The target is a DUF4232 domain-containing protein from an unclassified Streptomyces.

Target sequence: MSWPKRARKGKPTDRSRIRTHAGRVLAAAAVTAPVVMATPAAAAPPPPCLTSDLALSWAPGGTAVSGGRDPGTQQTAVVTLRNLERFSCMLDGFPKVTLAQGATTETLTDQRSATHTAVTLEPGKAARFTLTFLAAQSGDDGVIEPVTAIVTPPNNTASKNLRWRWGPVTEQESATRPGNFVGPVHN

Starting binder sequence: DIIIDITGKTKSGLYTISKVSYEKAELFEEGEVYKDKNGDPYAYLFSEEQLDNVTLYFYKLTPEEQ

The predicted pose of the binder on its target:
């Protein structure tokens, strides 16, 4: 399997007008003889995506801003997971996300209200998930100022680190309301 | 003009620049073509963020694709 010959993600006019409308069937001949139909072997499901084969990055689309915003509110940040392998792999469910400031940690709770299905990532394709967190003010009691987001993809034990850049977070143990969640992986 | 210095290659045939500062990585735009010191063209595809640095992933263009 090879990568695209032209990296035209930024090309605004990738409109192939040559979507040939297949208005005719090349062979519509009826076969009247009985044919033993070989049932194709069912393809094995793709293996789980391994942490080492996923490129992680922060993505646009969240509400969070660099350095933090709006203490006392919930904010969101989006993570992209991109398949670096030459074969398809699968992600199903919730990553584990732990925010760390040295030895102080905040592990996000799975947002179980969100529905999800297994995601198959073809080579070079990406999935996403959203973090939700309670924004806080630096120096307040019960606040973590994370340096690292430690991400373990679904069905993995290995993790990768992202630099946390979204500002202070209220530790859930100290909060008056639920607000620190990790959503499921989706397309 | 940004002149790139390819530092690695993945098993799947992509080319990489590792240990790029976040500030420098922001200068790259997905889908744009960058050349190395020999004039060989590479299309920037995507990045991977780590704690203190970024890895940039490229596809090397063939002469036909130029």
């Amino acid at each position: 399997m090879s990568w695209p010959k032209r990296a035209r993600k930024g090309k605004p006019t990738d409109r192939s007008r040559i979507r040939t409308h297949a208005g005719r069937v090349l062979a519509a001949a009826a076969v009247t003889a009985p044919v033993v139909m070989a049932t194709p072997a069912a393809a094995a499901p793709p293996p789980p995506c391994l942490t080492s084969d996923l490129a992680l990055s922060w993505a646009p689309g969240g509400t969070a801003v660099s350095g933090g915003r709006d203490p006392g509110t919930q904010q969101t940040a989006v993570v992209t997971l991109r398949n670096l392998e030459r074969f398809s792999c699968m992600l199903d469910g919730f990553p584990k996300v732990t925010l760390a400031q040295g030895a102080t940690t905040e592990t996000l709770t799975d947002q179980r209200s969100a529905t999800h299905t297994a995601v198959t990532l073809e080579p070079g394709k990406a999935a996403r998930f959203t973090l939700t967190f309670l924004a806080a003010q630096s120096g307040d009691d019960g606040v973590i100022e994370p340096v690292t987001a430690i991400v373990t993809p679904p069905n993995n034990t290995a993790s990768k680190n992202l630099r946390w850049r979204w500002g202070p977070v209220t530790e859930q143990e100290s909060a008056t309301r639920p607000g620190n969640f990790v959503g499921p992986v989706h397309n | 003009d940004i002149i790139i210095d390819i530092t690695g290659k993945t098993k799947s045939g992509l080319y990489t620049i590792s240990k790029v500062s976040y500030e420098k990585a922001e200068l790259f735009e997905e889908g744009e073509v960058y050349k190395d010191k020999n004039g060989d063209p590479y299309a920037y595809l995507f990045s991977e963020e780590q704690l203190d640095n970024v890895t940039l992933y490229f596809y090397k263009l063939t002469p036909e694709e130029q």

All structures here are computed, and the effect of each edit is inferred from the predicted interface rather than measured.

Trial 1 makes the edit Y57E in the starting binder, and predicted affinity falls sharply. In the parent, Y57 lies on a strand and packs against the target's L84. With glutamate there, the calculation finds no reliable placement for the binder. A leucine offers only nonpolar surface, so a charged side chain probably makes a poor substitute for the aromatic ring. The parent stays.

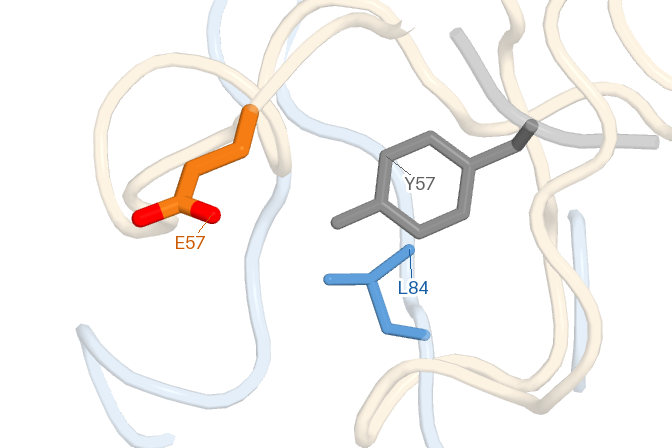
Y57E is laid onto the parent's pose beside target L84, with the old side chain in gray, the new one in orange and the target in blue. These views use one predicted model apiece and draw its polar contacts as dashes; some don't hold up in repeat predictions, and the text doesn't count them.

Trial 2 combines Y22E and E49N, and the variant is expected to be a weaker binder. On the binder's helix, E22 still packs against target R163 and adds a salt bridge to it. The parent's E49, however, pairs its backbone with target L56, packs on S57 and W58, hydrogen bonds to the W58 backbone and forms a salt bridge with R165. N49 gives all this up and only grazes target N161, L162 and R163 as the pose shifts. That loss plausibly outweighs the new salt bridge, though the edits are not tested separately. Neither is kept.

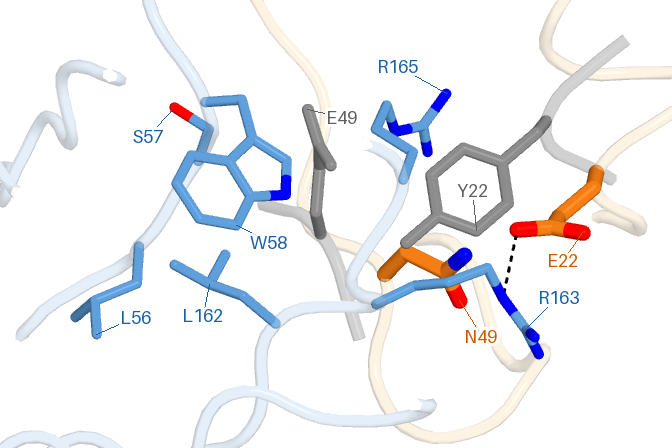
E49N and Y22E are shown with target L56, S57, W58, L162, R163 and R165.

In trial 3, E48Q and E65D together make predicted binding much weaker, and both are dropped. The parent's E48, on a strand, packs on target A55 and forms a salt bridge with K160, while its loop residue E65 makes a backbone hydrogen bond to target R6. Glutamine removes the charge at 48, and aspartate shortens the side chain at 65. The variant has no dependable pose, and either edit could be responsible.

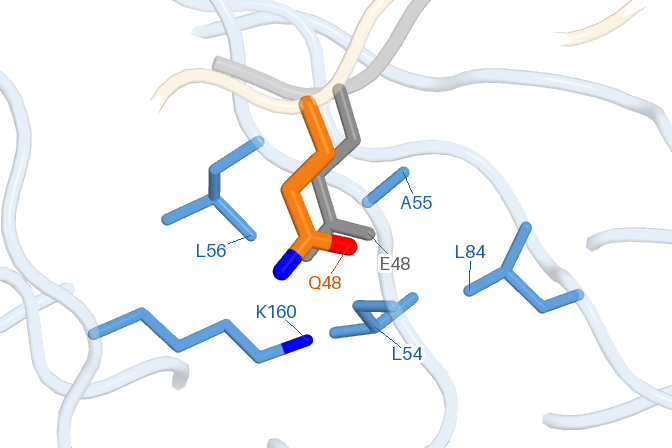
E48Q is shown with target L54, A55, L56, L84 and K160.

Trial 4 adds a hydroxyl with F46Y, and predicted affinity is lower. Both rings pack against target R82 and L84 from the same binder strand. Elsewhere, the binder's D52 loses its salt bridge to target R163. The hydroxyl may fit poorly here, but the local contacts do not explain the result. F46 stays.

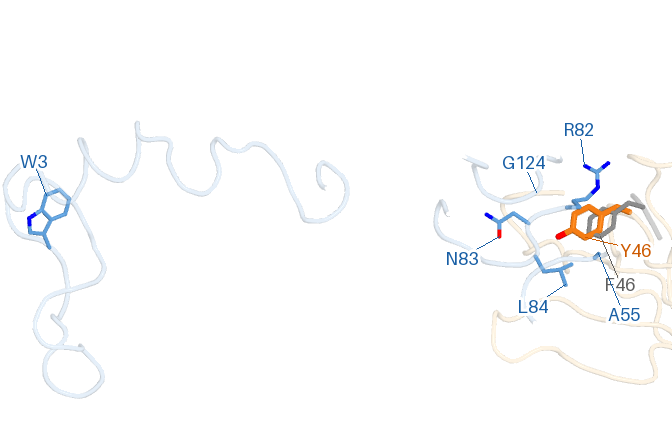
F46Y is shown among target W3, A55, R82, N83, L84 and G124.

Trial 5, L45T, is strongly disfavored by the calculation. The parent's L45 has no consistent contact with the target, yet the threonine variant cannot be placed with confidence. The leucine may support the strand that carries the binder's F46, E48 and E49, a job that a smaller, more polar residue could do less well. The edit is discarded.

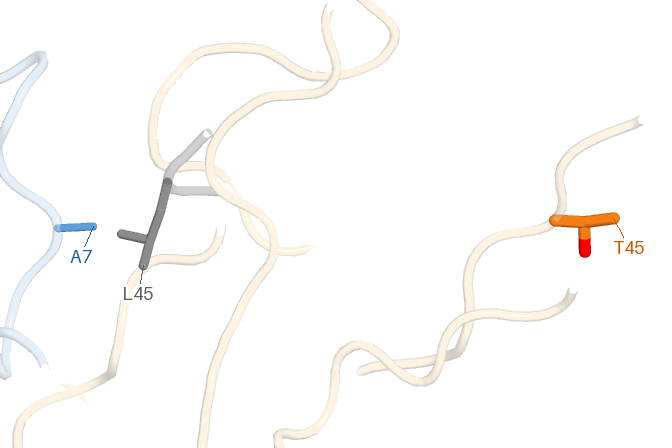
L45T is laid onto the parent's pose near target A7.

With Q50N and Y59H in trial 6, predicted affinity rises. In a binder loop, Q50 brushes target N161 and R163, whereas the shorter N50 brushes only N161. On a strand, Y59 packs against target W3 and P4, whereas the smaller H59 only just reaches W3. Both positions lose contact, so the contacts do not account for the gain, and neither edit can claim it alone. This variant becomes the parent.

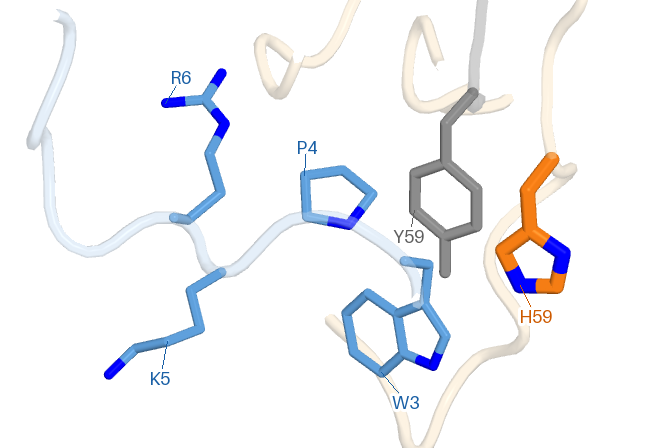
Y59H is shown beside target W3, P4, K5 and R6.

Trial 7 tries E48D, and predicted affinity is essentially unchanged. Aspartate keeps the packing on target A55 and the salt bridge with K160, and adds a hydrogen bond to the L56 backbone. The pose shifts: binder L51 gains backbone pairing with target N161, while binder K11 and S12 lose their polar links to target E85 and L84. The shorter acid appears to serve about as well, perhaps because the charge survives. The parent keeps E48.

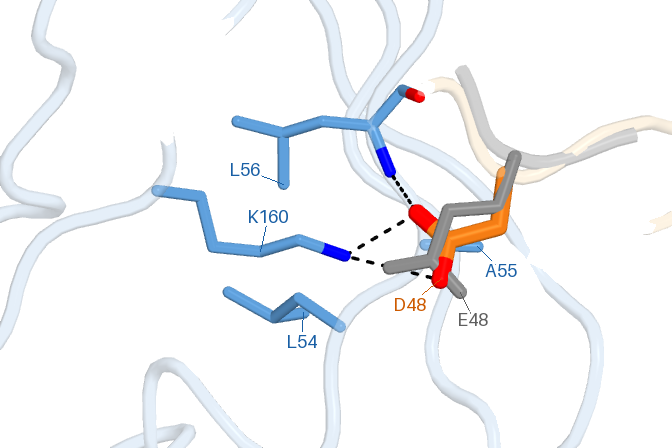
E48D is shown with target L54, A55, L56 and K160.

Y22F, in trial 8, also leaves predicted binding about the same. Phenylalanine packs against target R163 as tyrosine does, which suggests that the hydroxyl is dispensable. Elsewhere, binder L45 and F46 pick up target W3, and binder E49 loses its hydrogen bond to the W58 backbone. Y22 is retained.

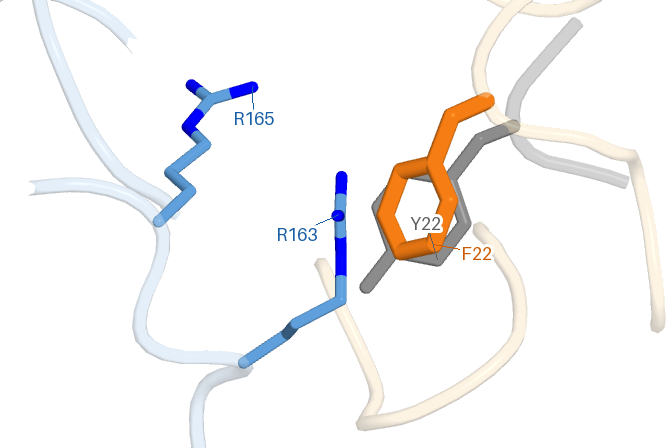
Y22F is shown beside target R163 and R165.

Trial 9 pairs S18A with S47R, and the result is expected to be a stronger binder. Both positions lie on strands. Neither residue at 18 holds a steady target contact, and R47, like the serine before it, only skims target A55, L56 and S57. The pose shifts, costing binder F46 its packing on target A55 and binder E49 its links to the W58 backbone and R165. These contacts leave the improvement unexplained. Both edits pass into the new parent.

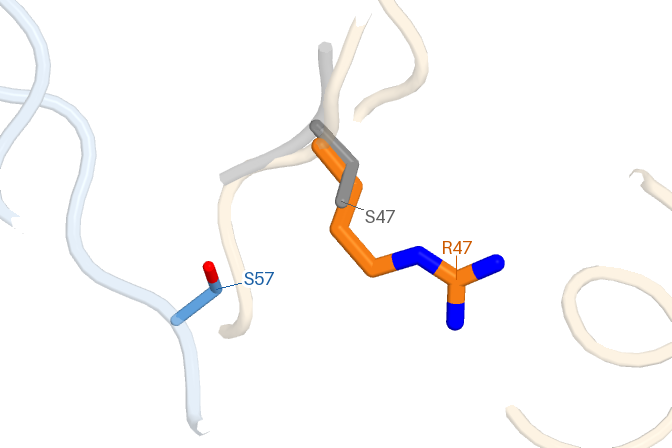
S47R is shown next to target S57.

Trial 10 introduces E30K and E49P, and predicted affinity is far lower. The binder adopts a different pose, in which its loop residue K30 forms a salt bridge with target E85 and a hydrogen bond to the L84 backbone, where E30 had no steady partner. P49 loses the backbone pairing with target L56 and the packing on S57. Proline has no amide hydrogen to donate and fits strands poorly, making it the likelier cause, although it is not isolated. The parent stands.

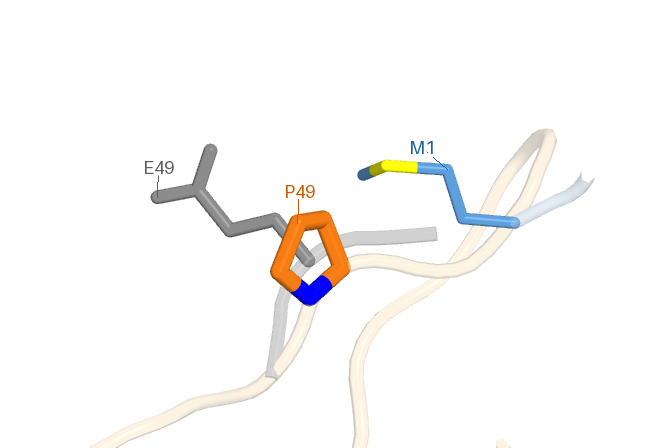
E49P is shown with the parent laid onto the new pose, near target M1.

In trial 11, K11T and E48Y bring a steep fall in predicted affinity and are set aside. The parent's loop residue K11 forms salt bridges with target D53 and E85, and its E48 forms one with target K160. Both replacements are neutral, and no trustworthy pose emerges. Losing charge pairing in separate parts of the interface is a reasonable explanation, though the bulk of tyrosine may contribute.

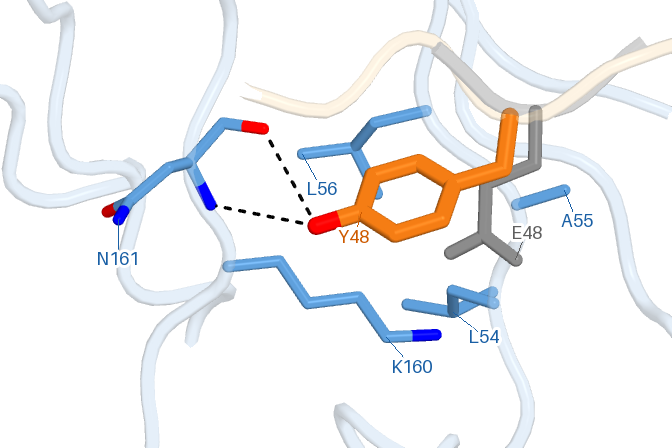
E48Y is shown with target L54, A55, L56, K160 and N161.

Trial 12 makes the single edit T7I, and predicted binding is stronger. Neither residue at this strand position has a lasting target contact. The pose shifts, however, so that binder S12 moves its packing from target R86 to E85, binder L14 packs on R86, and binder Y15 packs on L84. Isoleucine is nonpolar and well suited to strands, so it may act indirectly by settling the neighboring loop. T7I is carried forward.

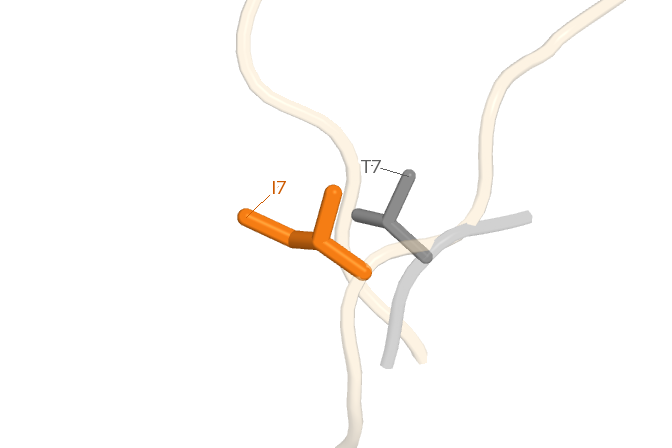
T7I is shown with no target residue close enough to draw.

The calculation heavily disfavors trial 13, S12R with D52Q. The parent's S12 hydrogen bonds to the backbone of target L84 and packs on E85. R12 reaches across target E85, R86, P123 and G124 and bonds to the P123 backbone instead. Binder L14 and Y15 lose their packing on R86 and L84, and binder E48 no longer packs on K160. Position 52 only grazes target R163 with either residue. The long arginine may displace its loop, though D52Q could share the blame. Neither edit is adopted.

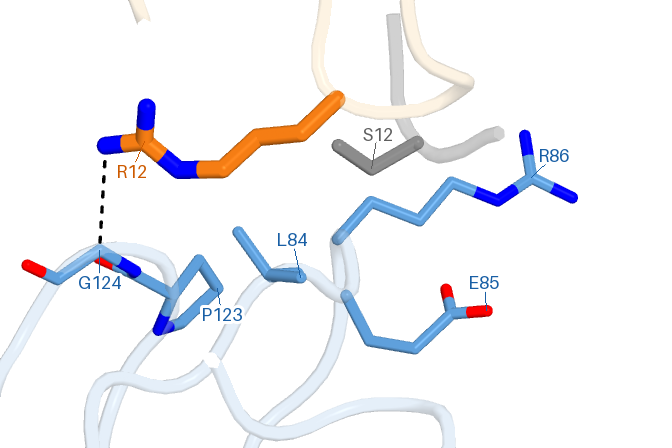
S12R is shown with the parent laid onto the new pose, among target L84, E85, R86, P123 and G124.

Trial 14 combines K11E and E30A, and predicted affinity falls. Position 30 has no steady target contact before or after. At 11, the salt bridges to target D53 and E85 give way to a negative charge close to E85. Binder S12 regains target R86, but binder L14, Y15 and E49 lose their packing on R86, L84 and W58, respectively. Charge repulsion is the natural inference, although K11E is not tested alone. The parent is unchanged.

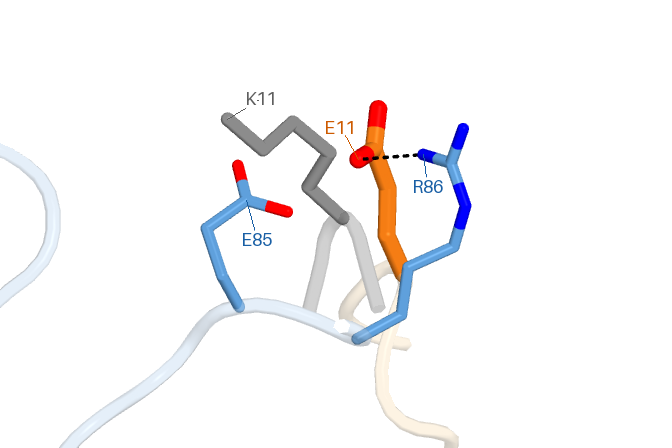
K11E is shown with the parent laid onto the new pose, beside target E85 and R86.

For trial 15, A43M with E48Q, predicted binding is weaker. The parent's A43, on a strand, packs against target W3, while the longer M43 only brushes P4 and K5. Q48 still packs on target A55 and K160, but a hydrogen bond to K160 replaces the salt bridge. Either loss could matter, and both edits are dropped.

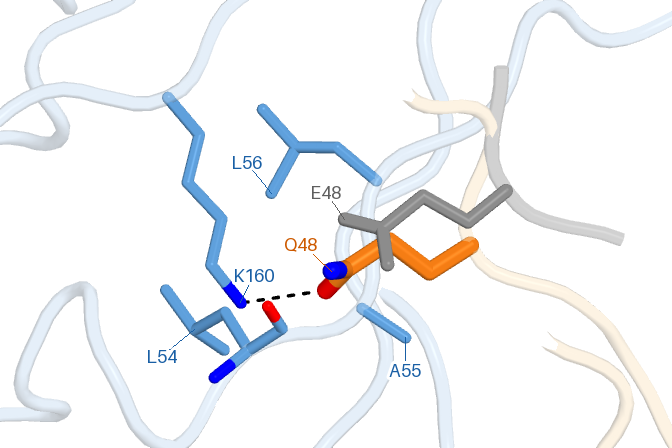
The E48Q side chain is shown with target L54, A55, L56 and K160.

The best design is the one from trial 12, carrying T7I, S18A, S47R, Q50N and Y59H. Its modelled interface is confident, and it is expected to be a much stronger binder than the starting design.

Final binder sequence: DIIIDIIGKTKSGLYTIAKVSYEKAELFEEGEVYKDKNGDPYAYLFREENLDNVTLYFHKLTPEEQ

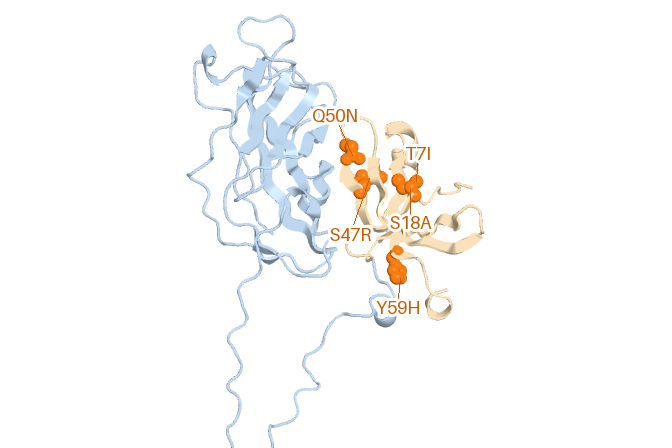
The final complex shows the target in pale blue, the binder in pale orange and the side chains that differ from the start as orange spheres.

Against this target, the predictions favor a binder strand running along target A55 to W58. Binder E49 pairs its backbone with L56 and, in the final design, forms a salt bridge with R165. Position 48 appears to need an acid facing target K160: aspartate is tolerated, while every variant with a neutral residue there fares worse, always alongside another edit.

The calculations also favor nonpolar cover for target L84, supplied by binder F46, Y57 and Y15. Target R163 is met by binder L51 and by an aromatic ring at 22, either tyrosine or phenylalanine, and target W3 by binder A43 and L45. In the binder's loop, the preferred residues are a positive K11 facing target D53 and E85 and a small S12 against the L84 backbone.

The predictions argue against glutamate at binder position 57, tyrosine at 46 and threonine at 45. On the weaker evidence of paired edits, they also discourage proline or asparagine at 49, loss of the positive charge at 11, and longer side chains at 12 or 43. The favored edits all lie at the margins of the interface or away from it, which suggests preserving the central contacts and exploring the positions that support them, such as the isoleucine at 7.